Biochemist: The target is sporulation initiation phosphotransferase B from Bacillus subtilis: MKDVSKNQEENISDTALTNELIHLLGHSRHDWMNKLQLIKGNLSLQKYDRVFEMIEEMVIDAKHESKLSNLKTPHLAFDFLTFNWKTHYMTLEYEVLGEIKDLSAYDQKLAKLMRKLFHLFDQAVSRESENHLTVSLQTDHPDRQLILYLDFHGAFADPSAFDDIRQNGYEDVDIMRFEITSHECLIEIGLD

The starting binder is a nanobody, numbered sequentially rather than by an antibody scheme: QVQLVESGGGLVQAGGSLRLSCAASRYLTRRYTAAWFRRAPGKEREFVAAINLRTGRTYYADSVKGRFTISRDHAKNTVSLQMNSLRPEDTAVYYCAIARSDSDYDDPDEYSYWGQGTRVTVSA

Modelled complex:
């Protein structure tokens, strides 16, 4: 009886995981199909320099995705890789500056921090504007194990969502810069 | 928001070289485009070179192509312009400028942040 229930739970879990992976592959297919349609459109307009730029952007984005996936931070990586496929009020872009590095000791801390920041941005931004967040992870700073740069552009409807973190910080991370205006937010965070 | 400081200008003889540097007051993420513009006496600002920080792609005015090289050092958070084979007509005040995104890279009106400029004088 117990062995039958365990096999049934394992089979259901395997099917649920497989269906989720198929769903994620669908999102990925939609993304590169959209890129191909834009390339085709620019080729039809004979905008060849733009086409080369778009292809180079795709290659560079893929390199950063690979770097992110190799930091040994699976929770952080999954959150970033799937961000634009979820309901958010901004688009995420990221880059990894420097060499691939073992950041496994920081994975839970980084994932928790970034989930908090993403939530605050979703609370604060205007849902009527195009909002963009760029997150840079710098692994090659001479004095820090990791620096995060967050660079937001768009519009805020309720920037007071950031009041608590600006005043009180967040756990033991070092918030080195936090600047916010009606259309921009710049955050620099150091971790050791 | 962003303050830009140019350095490296000066007097140089024709055929010489000079390296300009632009330091930014905060980190420039890949979403920006950085450029150099110049203004000769009695002329309007003209585009010199740009670099898309997302891709590293560079653009040059025809008058400087093959002689000037724009580059980025992300660790120092600087953008540089290496100027080789200088000519008297390269004499100008050189300005560093930053645009937020994929704007028209050779249009000065698309740039939101400007330095105060550094003077380059090329003698015959």
């Amino acid at each position: 009886m117990k062995d039958v229930s365990k096999n049934q739970e394992e089979n259901i879990s395997d099917t649920a995981l497989t269906n989720e992976l198929i769903h994620l592959l669908g999102h990925s297919r939609h993304d590169w199909m959209n890129k191909l349609q834009l390339i085709k459109g620019n080729l039809s307009l004979q905008k060849y320099d733009r086409v080369f730029e778009m292809i180079e952007e795709m290659v560079i984005d893929a390199k950063h995705e690979s770097k992110l996936s190799n930091l040994k931070t699976p929770h952080l990586a999954f959150d970033f890789l799937t961000f634009n496929w979820k309901t958010h009020y901004m688009t995420l872009e990221y880059e990894v500056l420097g060499e691939i590095k073992d950041l496994s000791a920081y994975d839970q801390k980084l994932a928790k921090l970034m989930r908090k920041l993403f939530h605050l941005f979703d609370q604060a931004v205007s849902r009527e504007s195009e909002n963009h967040l760029t997150v840079s992870l710098q692994t090659d700073h001479p004095d820090r194990q990791l620096i995060l740069y967050l660079d937001f552009h768009g519009a805020f409807a309720d920037p007071s969502a950031f009041d608590d973190i600006r005043q009180n910080g967040y756990e033991d991370v070092d918030i080195m810069r936090f600047e916010i205006t009606s259309h921009e937010c710049l955050i620099e965070i150091g971790l050791d | 928001q962003v303050q830009l400081v140019e350095s490296g200008g000066g007097l140089v003889q024709a055929g010489g070289s000079l390296r300009l540097s632009c330091a930014a007051s905060r980190y420039l993420t890949r979403r920006y485009t950085a450029a150099w513009f110049r203004r000769a006496p009695g002329k309007e600002r003209e585009f010199v070179a740009a670099i898309n920080l997302r891709t590293g792609r560079t653009y040059y005015a025809d008058s400087v192509k093959g002689r000037f090289t724009i580059s980025r050092d992300h660790a120092k958070n600087t953008v540089s312009l290496q100027m080789n084979s200088l000519r008297p007509e390269d004499t100008a005040v050189y300005y560093c400028a930053i645009a937020r995104s994929d704007s028209d890279y050779d249009d000065p009106d698309e740039y939101s942040y400007w330095g105060q400029g550094t003077r380059v004088t090329v003698s015959a």

Where does it sit?

Structural biologist: On an acidic surface of strands and helices. CDR1 lies across the target's strands, meeting E93, E95 and D151 and a hydrophobic patch at L97 and Y149. CDR2 reaches the target's helical E53, E56, E57 and D61, while CDR3 meets H153 and E184. All structures and outcomes here are computed predictions, so real binding may differ.

Biochemist: What does N52I/T55V/R57I do?

Structural biologist: It is predicted to diminish binding. Binder R57 gives up its salt bridge to target E56, and the nanobody adopts another pose, with the new side chains around target L97 and Y149. A greasier CDR2 may suit that patch better than the acidic helix.

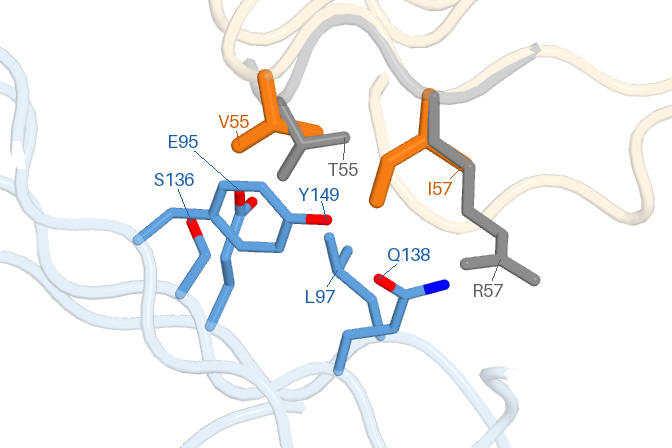
R57I and T55V near target L97, Q138 and Y149, with the old binder overlaid on the new pose (old side chains gray, new orange, target blue). Here and below, any dashes link polar atoms that lie close in one sampled model; the description keeps to bonds found in a majority of the models.

Biochemist: And R26Y/Y27N/N52Y?

Structural biologist: Predicted binding diminishes sharply. Binder R26 originally rests against target L186, and binder Y27 against target L97 and Y149. The mutant cannot be placed reliably, so lost packing is only a possible cause.

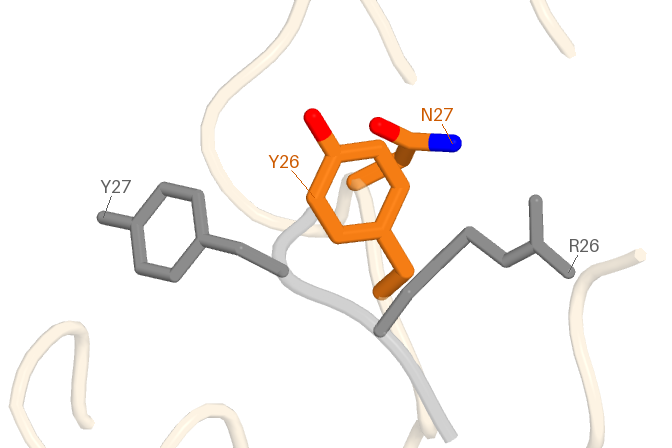
R26Y and Y27N, with the old binder overlaid on the new pose.

Biochemist: What about R30H alone?

Structural biologist: Binding is expected to stay about the same. Arginine's salt bridges to target D61 and E93 give way to histidine's hydrogen bonds with target E93 and E95, while binder R31 picks up a bridge to E93. The exchanges seem to balance.

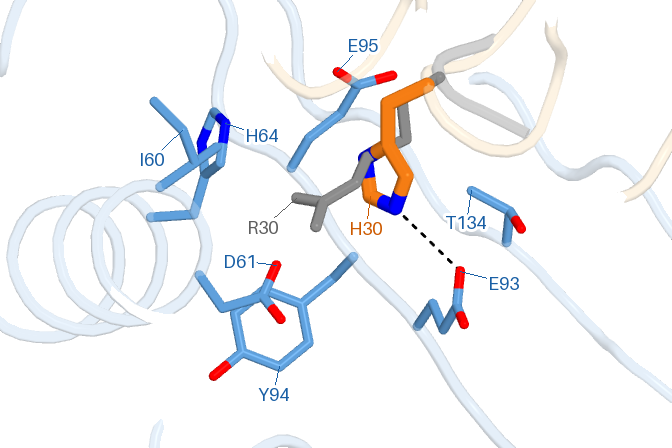
R30H among target D61, E93, Y94 and E95.

Biochemist: How does T29G/R30S/R57S fare?

Structural biologist: It leaves predicted binding essentially unchanged. Glycine loses threonine's hydrogen bond to target D151, and both arginines' salt bridges go. However, binder S30 keeps a backbone hydrogen bond to target E95, binder S57 bonds to target E56, and binder R31 again pairs with target E93, which may compensate.

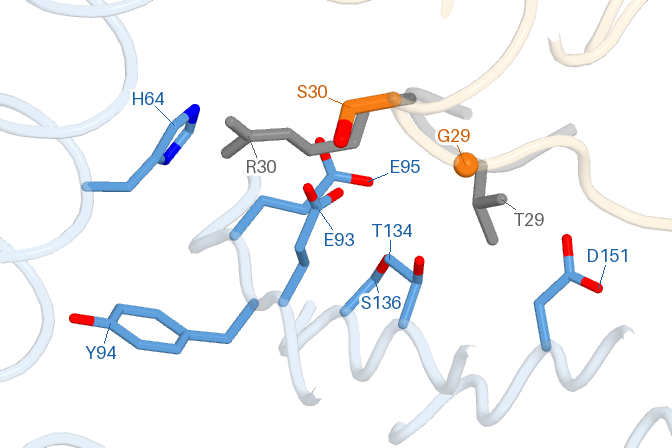
R30S and T29G near target E93, E95 and D151.

Biochemist: And T29S/E110L/S112Y?

Structural biologist: No real change in binding is predicted. Serine retains the hydroxyl, the hydrogen bond to target D151 and the contact with target T134. Binder positions 110 and 112 make no lasting contact before or after.

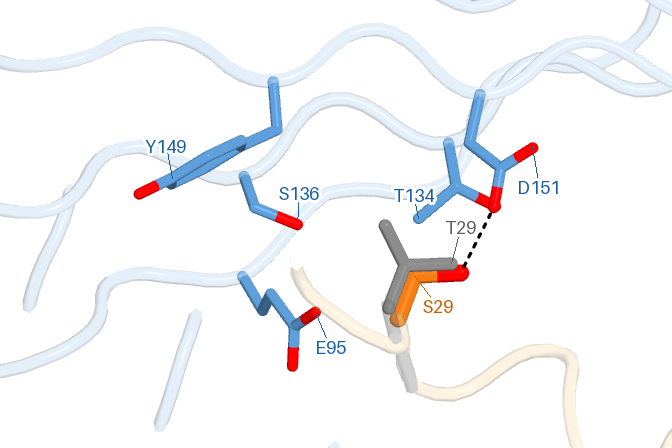
T29S beside target T134 and D151.

Biochemist: What happens with S112R?

Structural biologist: Predicted binding holds level. Where serine had no stable partner, arginine forms a salt bridge with target E184, but binder R100 loses its own bridge there. One apparently just replaces the other, and the starting sequence remains the best design so far.

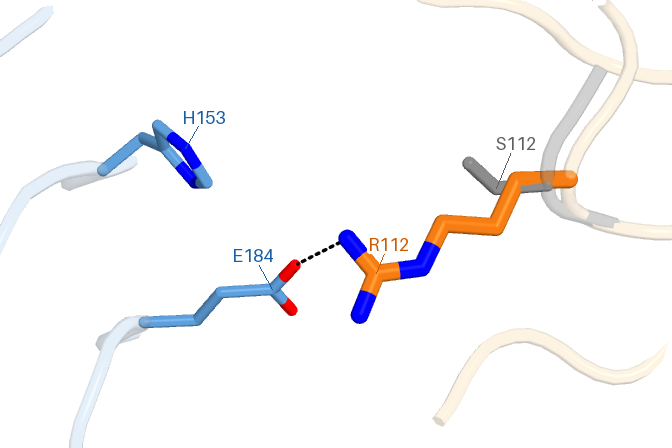
S112R near target H153 and E184.

Biochemist: What about T29N?

Structural biologist: This mutation is predicted to boost binding greatly, giving the best design so far. Like threonine, asparagine touches target T134 and hydrogen-bonds to target D151. Its amide may fit there better, though the contacts don't explain so large a gain. Binder R31 adds a salt bridge to target E93, but that also appears in designs that gain nothing.

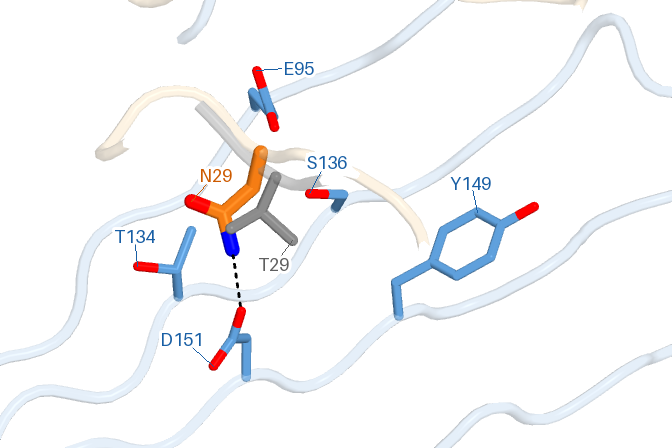
T29N among target E95, T134 and D151.

Biochemist: From that design, what does N29S/T55G/R57I do?

Structural biologist: The combination is predicted to diminish binding. Serine still bonds to target D151, but binder G55 and I57 only graze the helix, losing the packing against target E57 and the salt bridge to target E56. Both the looser CDR2 and the missing asparagine could contribute.

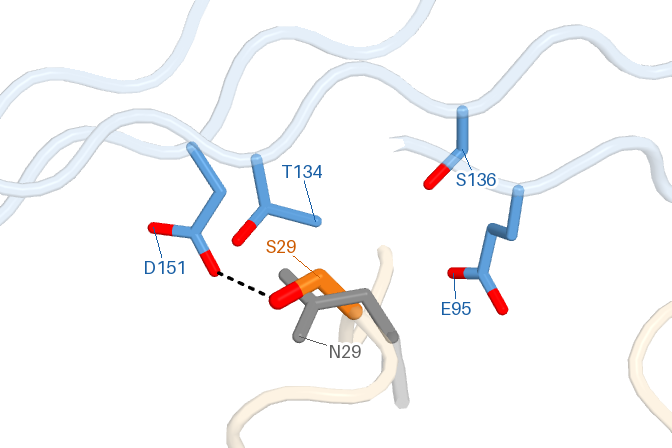
N29S beside target T134 and D151.

Biochemist: And R57N by itself?

Structural biologist: Expected binding hardly moves. A hydrogen bond to target E56 replaces the salt bridge, suggesting that a neutral polar contact suffices here.

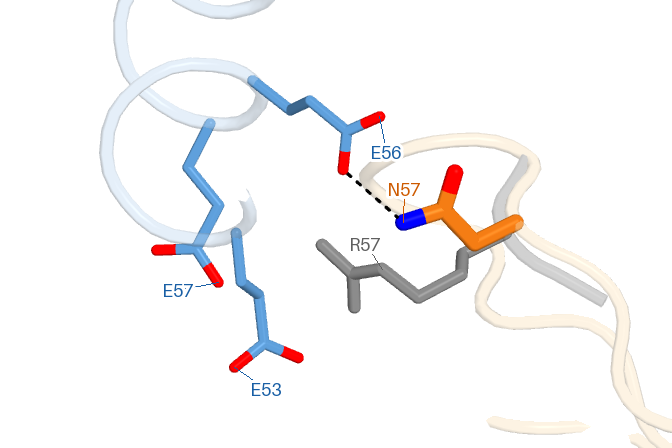
R57N near target E53, E56 and E57.

Biochemist: How about R54I?

Structural biologist: Diminished binding is the prediction. Binder R54 forms salt bridges with target D61 and E93, whereas isoleucine only nestles against target E57 and I60. That packing probably cannot repay the loss of a positive charge among so many carboxylates.

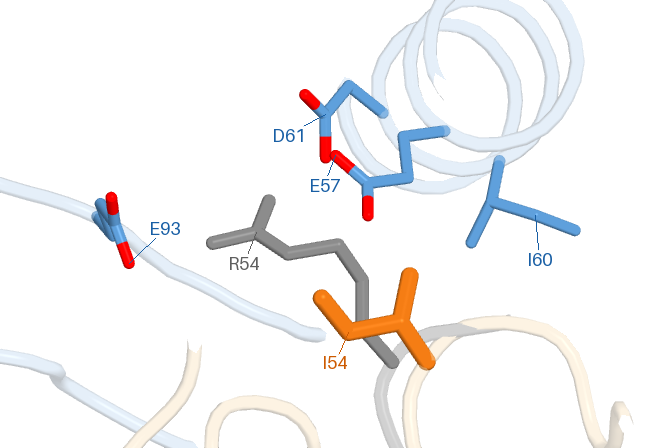
R54I among target E57, I60, D61 and E93.

Biochemist: What does R57Y give?

Structural biologist: It is predicted to diminish binding slightly. Arginine lies against target E53 and pairs with target E56, while tyrosine holds neither. Unlike asparagine, the bulky ring seems unable to position its polar group usefully.

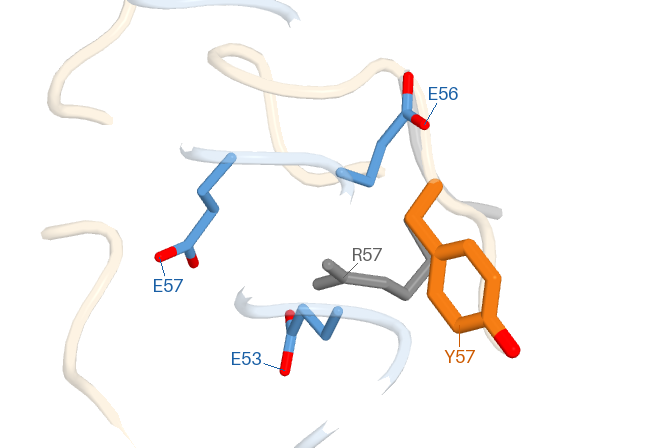
R57Y with target E53, E56 and E57.

Biochemist: And N29S/R30S/R57S?

Structural biologist: Modelled binding diminishes. Binder S29 and S30 hydrogen-bond to target D151 and E95 respectively, but position 30 loses its bridge to target D61, and position 57 disengages. Since R30S/R57S is tolerated alongside T29G in the starting design, giving up N29 is a plausible cause, though it isn't isolated here.

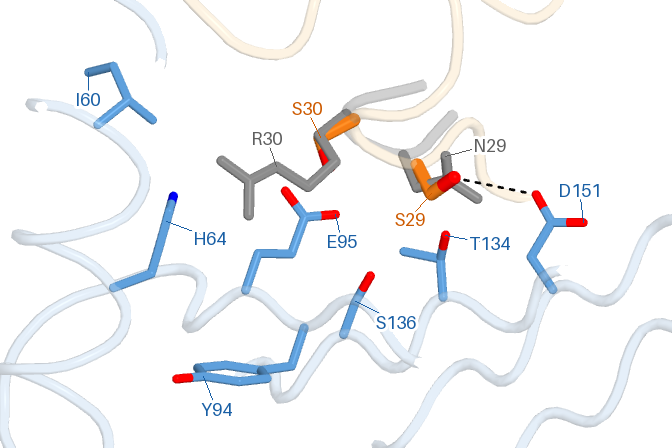
R30S and N29S near target E95, T134 and D151.

Biochemist: What happens with R100Y?

Structural biologist: A slight boost in binding is predicted, making T29N/R100Y the best design so far. Tyrosine forfeits the salt bridge to target E184 but stays against target H153, and binder Y32 regains packing with target D151. An aromatic ring may be a better partner for that histidine.

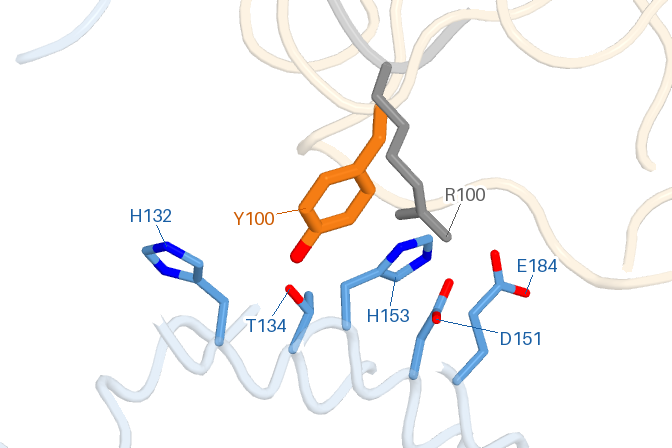
R100Y near target D151, H153 and E184.

Biochemist: How does R30H behave on this background?

Structural biologist: Predicted binding is again about level, so arginine stays. Histidine drops the salt bridge to target D61, hydrogen-bonds to target E93 and preserves the backbone bond to target E95. A full positive charge looks optional here.

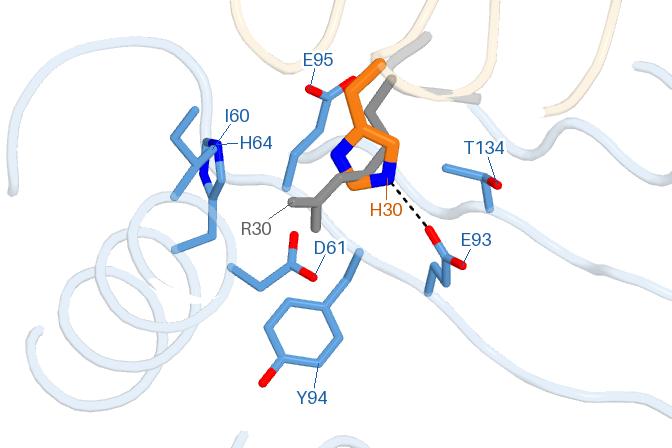
R30H beside target D61, E93 and E95.

Biochemist: And L53Y/T55N/S112N?

Structural biologist: Together they are predicted to boost binding, and all are kept. Binder N55 hydrogen-bonds to target E57, where threonine simply leaned against E56 and E57. Binder positions 53 and 112 have no stable contact before or after, and binder R54 loses its bridge to target D61 while keeping the one to E93. The new hydrogen bond could explain the gain, but no single mutation can take the credit.

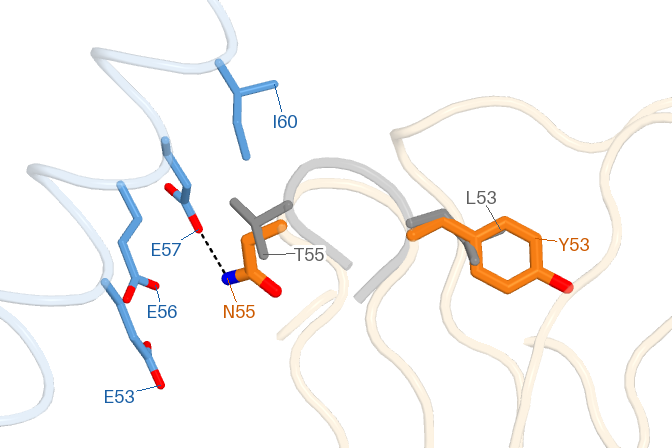
T55N and L53Y with target E53, E56, E57 and I60.

Biochemist: Which design is best overall?

Structural biologist: T29N/L53Y/T55N/R100Y/S112N, which is predicted to boost binding greatly over the start: QVQLVESGGGLVQAGGSLRLSCAASRYLNRRYTAAWFRRAPGKEREFVAAINYRNGRTYYADSVKGRFTISRDHAKNTVSLQMNSLRPEDTAVYYCAIAYSDSDYDDPDEYNYWGQGTRVTVSA

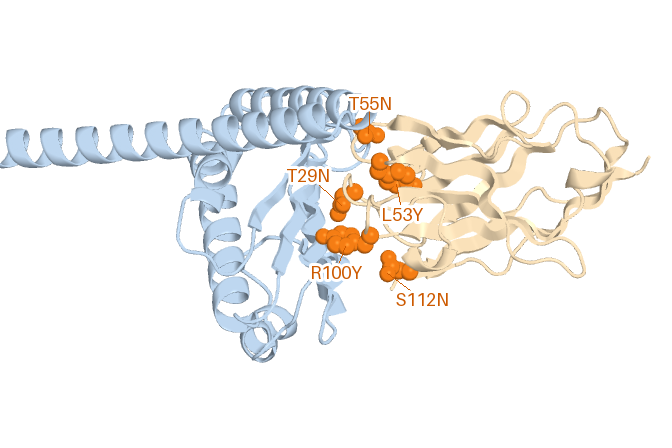
The final complex, with the target pale blue, the binder pale orange and the mutated side chains as orange spheres.

Biochemist: So what does this target want from a binder?

Structural biologist: The predictions favor hydrogen-bond donors and well-placed positive charges facing its carboxylates, with aromatic rings alongside. The clearest preference is asparagine at binder position 29, beside target T134 and D151. Keep binder R54 within reach of target E93 or D61. Tyrosine at binder position 100 is mildly favored against target H153, and binder N55, facing target E57, belongs to a favorable combination. Binder Y27 covers target L97 and Y149, and binder R31 pairs with target E93, although neither is mutated alone.

Binder position 30 accepts arginine or histidine near target E93 and E95, and position 57 accepts arginine or asparagine opposite target E56. The predictions argue against hydrophobic replacements for the CDR2 arginines along the acidic helix, and show no benefit from a new salt bridge that merely displaces an existing one.